The target was a CoA-binding domain-containing protein from the TACK group.

Target sequence: MSKHGMNTIDIDKNSDDVIKRIYDFKNIAVVGMSPNEGKPSNYVPKYLIEKGYNVIPVNPIYGEILGKKSYPKVSDIPHQVDILDIFRKSEDVLPVVQDAILKNGIKVIWMQLGIYNMEAKEIAEEKGLSVIYNRCILKEHQRLF

Starting minibinder: QYTPAQRRGFAFRARVFKEFKREKRRAAGLNPDDGEDDDVNDYDWDEFFAFVRRVRREEGEDDEEEQ

In silico complex, binder last:
């Protein structure tokens, strides 16, 4: 009866080995990615690009960020997305996740430092997605690799 | 690669964002001409998309990127 890969696993309570396997996924949509250098929403995805991840910016007004085609919404992305890396304010995360779950294949919702939305987490987990919150995807990568 | 229509759509949203920001700053009691450091991440995106649709109706533009 037990089932590996239960998507309701709370990543914040798990071993480093579990978190490391998240980085086996390569297609990362960065919601709220910014062209403004010095902001985490710029230098974090820049780091991911340098490490070989396929970064897809999501921003409603820029057509391109760091040389990558940008889309207004996650559901507009015509390619595979494995991880949703979210730089939106906590109160604005829910509509992002509601839009994102319309797209098949997303495995992980990652809310960056200072960002947590309980409703968004619950909806994602009901859909079988893993949720990480209040963690920097760059900092965890540096720590684990 | 972007089509000319897609490029016009992003240029339009960038222009409209300046107007949206001014309106939101004015409503919050802030100087509408300040806020160069504000970006779209500081605002509700659903409200922004609704504002974009309203401006399009007022200007009579067709938008091939409209969802």
């Amino acid at each position: 009866m037990s089932k590996h890969g239960m998507n309701t696993i709370d990543i914040d309570k798990n071993s480093d080995d579990v978190i490391k396997r998240i980085y086996d996924f390569k297609n990362i949509a960065v919601v709220g990615m910014s062209p403004n250098e010095g902001k985490p929403s710029n230098y974090v995805p820049k780091y991911l690009i340098e490490k070989g991840y396929n970064v897809i910016p999501v921003n409603p007004i820029y057509g391109e960020i760091l040389g990558k085609k940008s889309y207004p919404k996650v559901s507009d992305i015509p390619h595979q997305v494995d991880i949703l890396d979210i730089f939106r304010k906590s109160e604005d995360v829910l509509p992002v996740v509601q839009d994102a779950i319309l797209k098949n294949g997303i495995k992980v919702i990652w809310m960056q430092l200072g960002i947590y939305n309980m409703e968004a987490k619950e909806i994602a987990e009901e859909k079988g997605l893993s949720v990480i919150y209040n963690r920097c995807i760059l900092k965890e990568h540096q720590r684990l690799f | 690669q972007y089509t000319p229509a897609q490029r016009r759509g992003f240029a339009f949203r960038a222009r409209v964002f300046k107007e949206f920001k001014r309106e939101k700053r004015r409503a919050a009691g802030l100087n509408p001409d300040d806020g160069e450091d504000d970006d779209v991440n500081d605002y509700d995106w659903d409200e922004f998309f609704a504002f974009v649709r309203r401006v399009r109706r007022e200007e009579g533009e067709d938008d091939e990127e409209e969802q």

Every structure and binding outcome here came from prediction, and nothing was measured.

## Candidate 1: p.Phe10Leu

We began in the binder's first helix with p.Phe10Leu, a predicted loss against the start, our first incumbent. Phe10 had rested against the target's Tyr62, Gly63 and Pro72, and with leucine the binder could not be placed reliably. Leucine kept the hydrophobic character, so perhaps this patch needed a broad, flat ring.

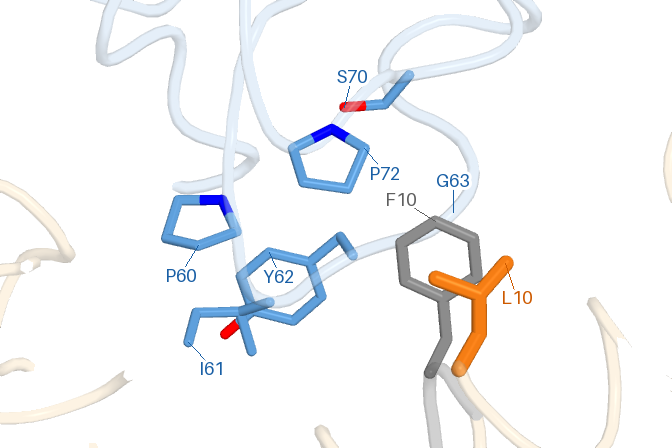
The binder's p.Phe10Leu, old side chain gray and new orange, with target Tyr62, Gly63 and Pro72 in blue. Each close-up shows one of several predicted models, with close polar atoms joined by dashes; the discussion ignores those that don't recur across predictions.

## Candidate 2: p.Asp44Ser

With p.Asp44Ser, just before the second helix, predicted affinity increased, and this candidate became the incumbent. Asp44 had held a negative charge near the target's Asp92, whereas neutral serine only grazed Asp92 and Arg88. The binder's Trp45 also gained contact with target Asn59. Relief of charge repulsion was the likeliest explanation.

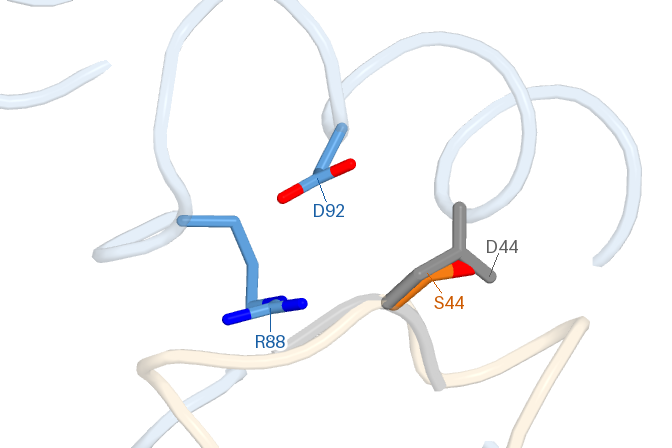
The binder's p.Asp44Ser beside target Arg88 and Asp92.

## Candidate 3: p.Phe10Thr and p.Trp45Gln

Combining p.Phe10Thr in the first helix with p.Trp45Gln in the second brought a large predicted loss. Phe10 had covered the target's Tyr62 patch, while Trp45 had spanned target Val31, Gly32, Val58, Asn59, Pro60 and Arg88. No dependable binding geometry remained. Smaller polar side chains probably could not replace that packing, though their separate effects were unresolved.

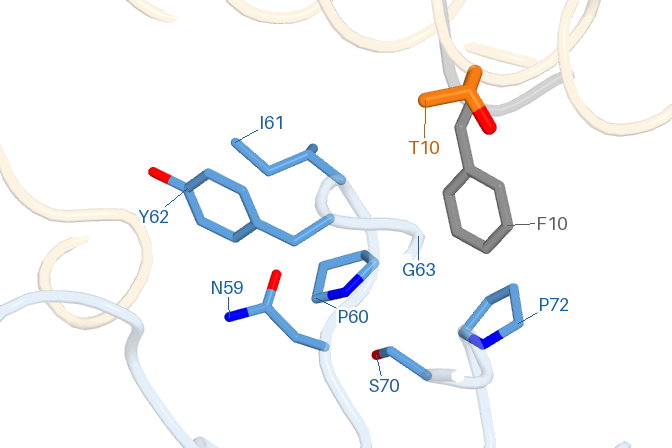
The binder's p.Phe10Thr, overlaid on the earlier pose, near target Tyr62, Gly63 and Pro72.

## Candidate 4: p.Asp42Glu and p.Phe48Ala

The candidate carrying p.Asp42Glu in the loop and p.Phe48Ala in the second helix was predicted to bind more weakly. Glu42, like aspartate, met the target only marginally. Alanine, however, gave up Phe48's packing against target Pro60 and Ile61, and the binder's Tyr2 and Phe10 lost contacts too. That suggested a cost to removing the ring, without isolating it.

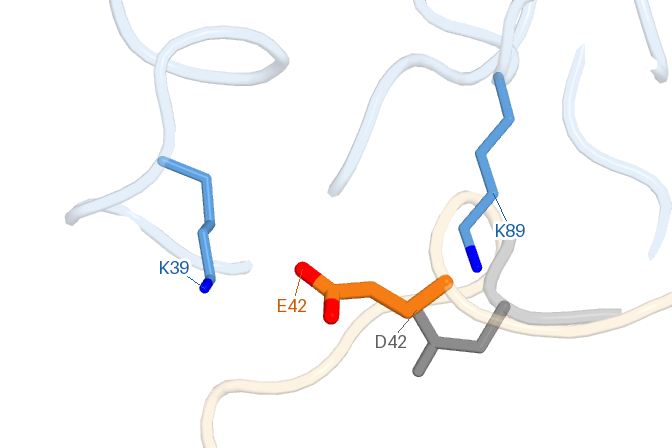
The binder's p.Asp42Glu with target Lys39 and Lys89.

## Candidate 5: p.Tyr2His and p.Asp42Pro

Two loop substitutions, p.Tyr2His and p.Asp42Pro, gave a predicted gain and were carried forward. His2 kept tyrosine's contacts with target Gly63 and Lys69 and added a hydrogen bond to the Ser70 backbone. Pro42 bonded through its backbone to target Lys89, which aspartate had only brushed. Either substitution could have helped.

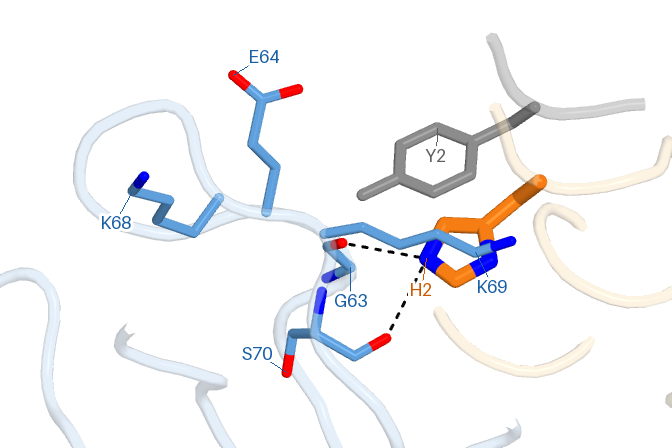
The binder's p.Tyr2His near target Gly63, Lys69 and Ser70.

## Candidate 6: p.His2Arg and p.Tyr43Phe

With the loop substitutions p.His2Arg and p.Tyr43Phe, predicted affinity decreased sharply, and the binder's placement became uncertain. Arginine put a positive charge where histidine had lain against target Lys69, a possible source of repulsion. Tyr43 had bonded to target Arg88 through its backbone, so that contact offered no reason why losing the hydroxyl should matter.

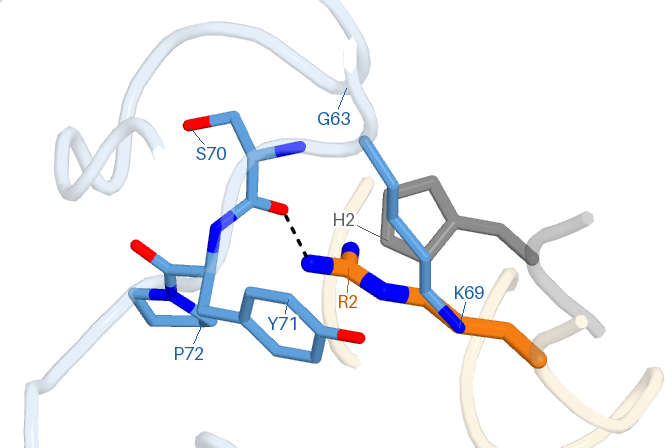
The binder's p.His2Arg with target Gly63, Lys69 and Ser70.

## Candidate 7: p.Phe49Val and p.Glu66Ile

Next came p.Phe49Val in the second helix and p.Glu66Ile near the C-terminus, together a large predicted loss. Phe49 had leaned on target Pro60 and Lys73, while Glu66 had scarcely reached Pro72. The candidate yielded no trustworthy complex. Short, branched valine may have lacked the ring's reach and suited the helix less, although the tail substitution could also have contributed.

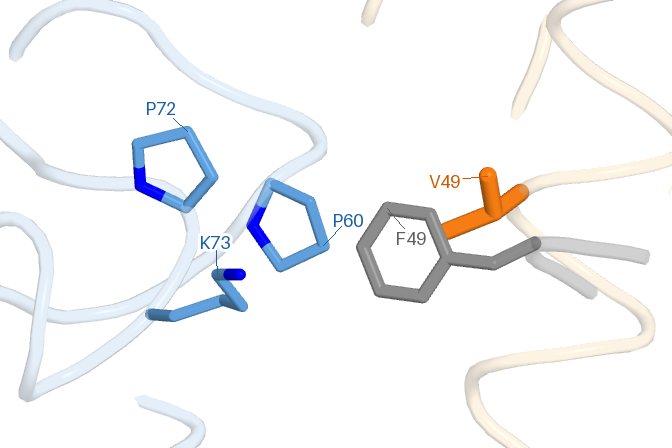
The binder's p.Phe49Val beside target Pro60, Pro72 and Lys73.

## Candidate 8: p.Asp38Glu and p.Pro42Asp

In the loop, p.Asp38Glu accompanied the reversion p.Pro42Asp, and this candidate was predicted to bind more tightly, becoming the incumbent. Position 38 lost its backbone hydrogen bond to target Tyr62. Neighboring Asp39 instead bonded to and packed against Tyr62, leaving its salt bridge with target Lys39. Asp42 kept the backbone bond to target Lys89, which therefore did not require proline. The loop may simply have settled more favorably.

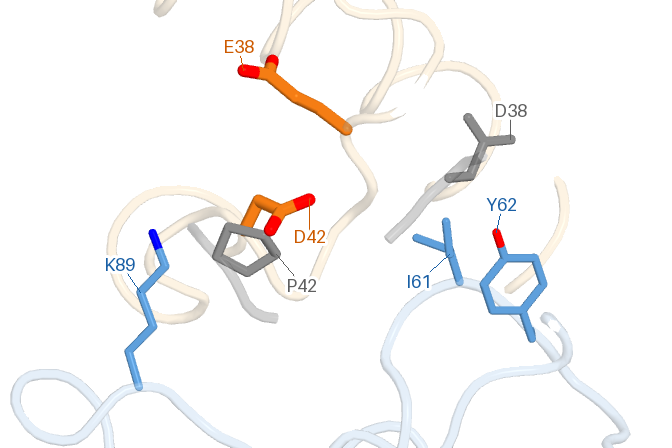
The binder's p.Pro42Asp and p.Asp38Glu with target Ile61, Tyr62 and Lys89.

## Candidate 9: p.Asp37Gln and p.Val40Gln

In the same loop, p.Asp37Gln and p.Val40Gln decreased predicted affinity. Val40 had nestled against target Pro60 and Ile61, a nonpolar surface that polar glutamine only skimmed. Gln37 gained a backbone hydrogen bond to target Asn36, but the binder's Asp39 let go of Tyr62. New polar contacts apparently did not repay the lost packing.

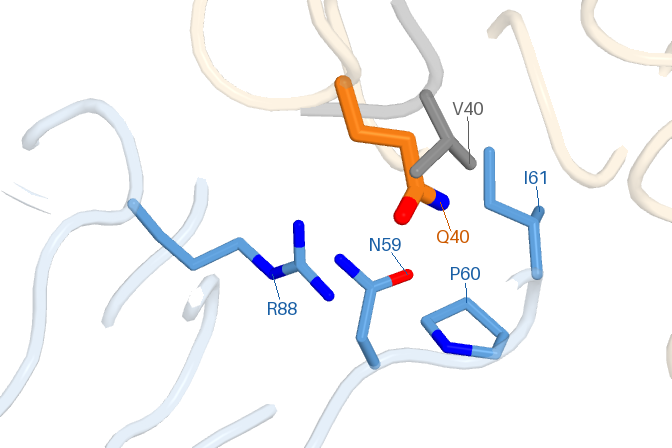
The binder's p.Val40Gln near target Asn59, Pro60 and Ile61.

## Candidate 10: p.Asn41Glu and p.Trp45Ala

Pairing p.Asn41Glu in the loop with p.Trp45Ala in the second helix produced a large predicted loss. Glu41 traded hydrogen bonds with target Gly32 and Arg88 for one with Ser41 and a salt bridge with Lys39. Ala45 contacted target Asp92 instead of the broad surface tryptophan had covered. Vacating that surface was plausibly costly, though both positions had changed partners.

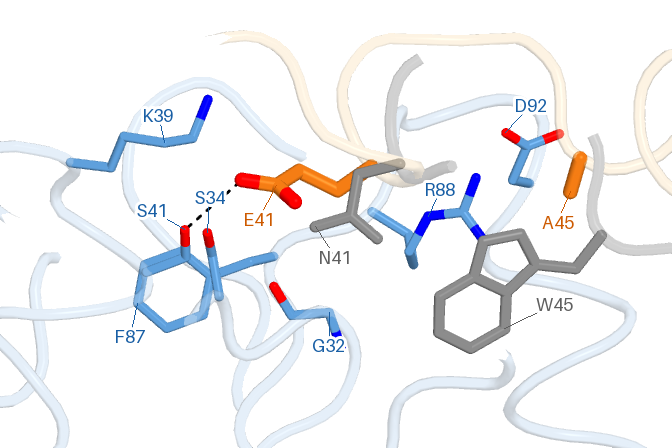
The binder's p.Asn41Glu and p.Trp45Ala among target Gly32, Lys39, Ser41, Arg88 and Asp92.

## Candidate 11: p.Phe10Tyr and p.Arg13Phe

With p.Phe10Tyr and p.Arg13Phe in its first helix, the binder was predicted to bind far more weakly. Tyr10 gained a hydrogen bond to the target's Ser70 backbone but lost packing against Pro60, Tyr71 and Pro72. Arg13 had bonded to the target's Pro60 backbone and touched Pro72; phenylalanine, whose ring cannot donate that bond, met only Ile61. Both changes may have unsettled the helix's fit.

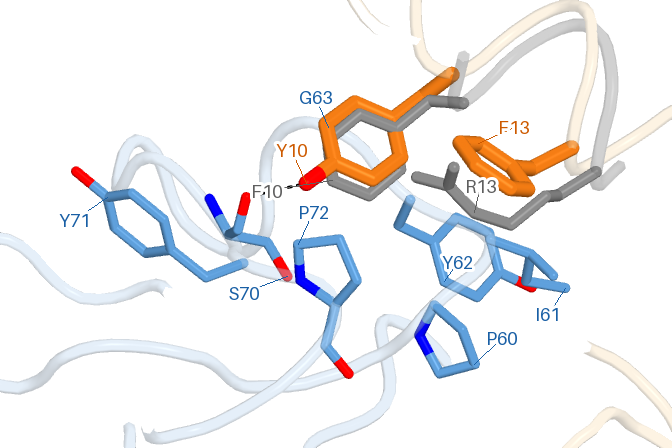
The binder's p.Phe10Tyr and p.Arg13Phe with target Pro60, Ile61, Ser70 and Pro72.

## Candidate 12: p.His2Glu and p.Trp45Val

The substitutions p.His2Glu and p.Trp45Val lowered predicted affinity steeply. Near the N-terminus, Glu2 lost histidine's hydrogen bonds to target Gly63 and Ser70. Of tryptophan's target partners, Val45 retained only Arg88. As with glutamine and alanine, this suggested that position 45 needed a large ring, although it was never changed alone.

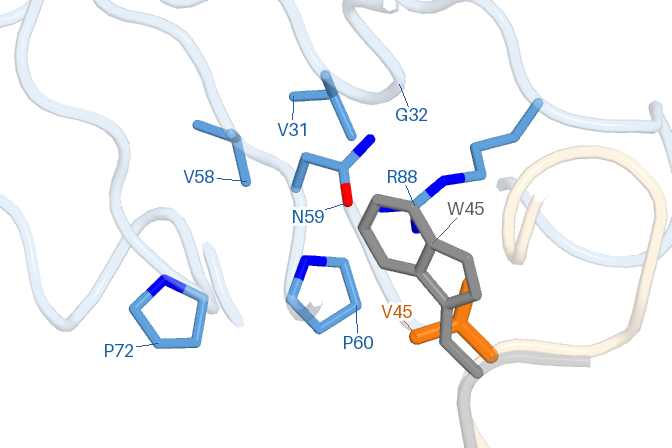
The binder's p.Trp45Val near target Val31, Val58, Pro60 and Arg88.

## Candidate 13: p.Phe48Trp

On its own, p.Phe48Trp in the second helix caused a large predicted loss. Tryptophan still lay against target Pro60 and Ile61, but the binder's Phe10 lost contact with both, and His2 lost its bond to target Ser70. The bulkier ring seemingly disturbed the fit of other residues sharing that surface.

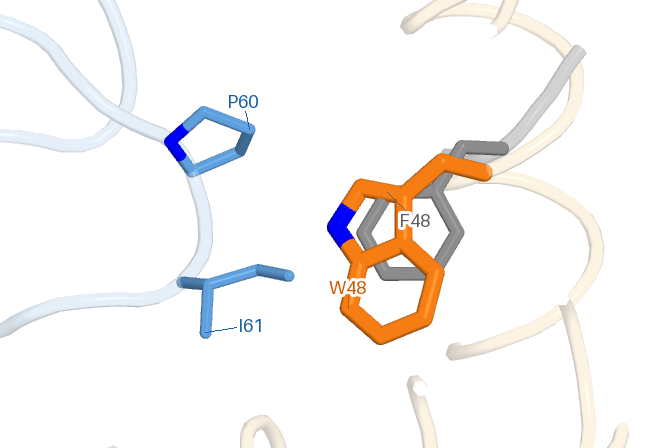
The binder's p.Phe48Trp beside target Pro60 and Ile61.

## Candidate 14: p.Asp39Val and p.Phe49Tyr

When p.Asp39Val in the loop joined p.Phe49Tyr in the second helix, predicted affinity decreased greatly, and no convincing arrangement emerged. Valine's side chain could not reproduce Asp39's hydrogen bond to target Tyr62. Tyrosine added a hydroxyl, potentially costly to bury, where Phe49 had met target Pro60, Pro72 and Lys73. Either could have been responsible.

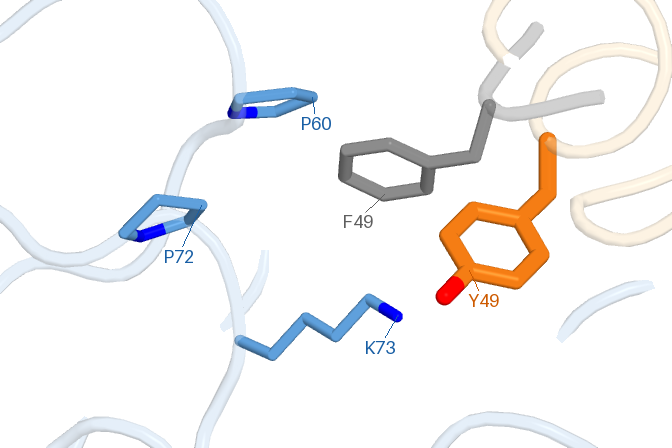
The binder's p.Phe49Tyr, overlaid on the earlier pose, with target Pro60, Pro72 and Lys73.

## Candidate 15: p.His2Ala

Near the N-terminus, p.His2Ala left predicted affinity essentially unchanged, and the incumbent stayed. Alanine lost the hydrogen bonds to target Gly63 and Ser70 and hardly reached Lys69. Meanwhile, the binder's Gln6 bonded to Lys69 and its Phe10 touched Ser70. Histidine's contacts thus appeared dispensable, perhaps because nearby residues compensated.

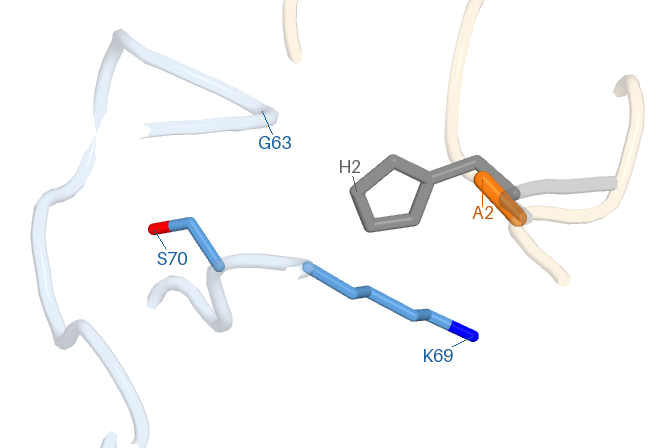
The binder's p.His2Ala near target Gly63, Lys69 and Ser70.

## Candidate 16: p.His2Tyr and p.Asn41Asp

The loop substitutions p.His2Tyr and p.Asn41Asp amounted to a predicted loss. Tyr2 kept contact with target Gly63 and Lys69 but bonded to the backbone of Glu64 instead of Ser70. Asp41 kept its backbone bond to target Arg88 and gained a salt bridge with Lys39, yet lost Gly32. Aspartate lacks asparagine's hydrogen-bond-donating amide, which may have contributed.

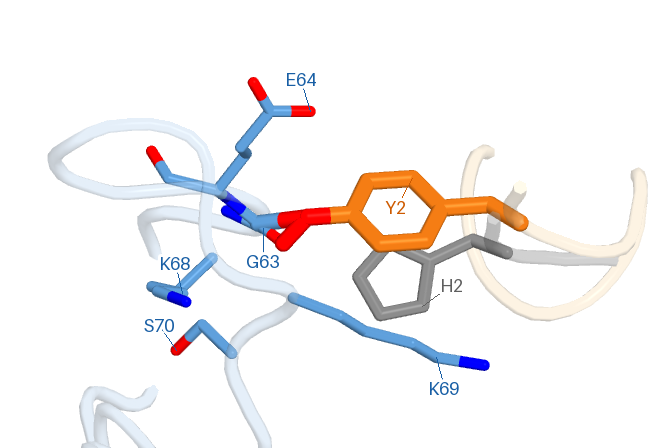
The binder's p.His2Tyr with target Gly63, Glu64, Lys69 and Ser70.

## What the predictions favored

Candidate 8 finished as the best design, predicted to bind far more tightly than the start. It carried p.Tyr2His, p.Asp38Glu and p.Asp44Ser, with position 42 back at aspartate.

Final sequence: QHTPAQRRGFAFRARVFKEFKREKRRAAGLNPDDGEDEDVNDYSWDEFFAFVRRVRREEGEDDEEEQ

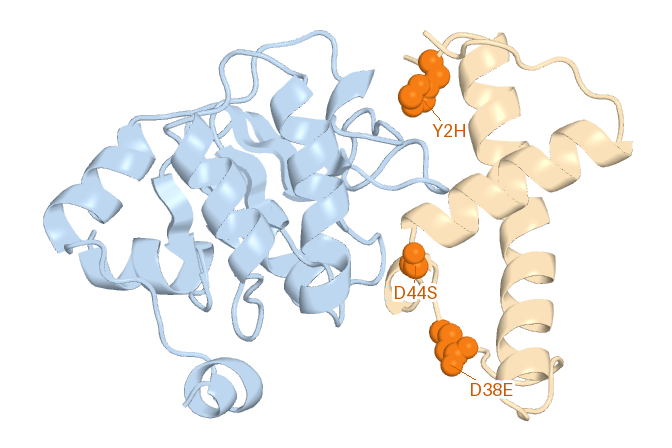
The final complex, target pale blue and binder pale orange, with side chains differing from the start as orange spheres.

So what did this target want? The predictions favored hydrophobic packing around its Pro60, Ile61 and Pro72, supplied by the binder's Phe10, Phe48 and Phe49 and a compact Val40, with a broad Trp45 reaching across to target Val31 and Arg88. The evidence was cleanest at positions 10 and 48, where single substitutions to leucine and tryptophan, respectively, brought predicted losses. Support for the others came from paired substitutions.

Around that core, the predictions favored hydrogen-bonding side chains: binder Arg13 and Asn41 to the target backbone at Pro60 and Gly32, and binder Asp39 to target Tyr62. The backbone of binder residues 41 to 43 engaged target Arg88 and Lys89. Position 44 did better with a small neutral residue, and position 2 accepted either histidine or alanine.

The predictions argued against putting negative charge beside target Asp92, shrinking the aromatic side chains or making them polar, enlarging position 48, and trading established packing for extra salt bridges.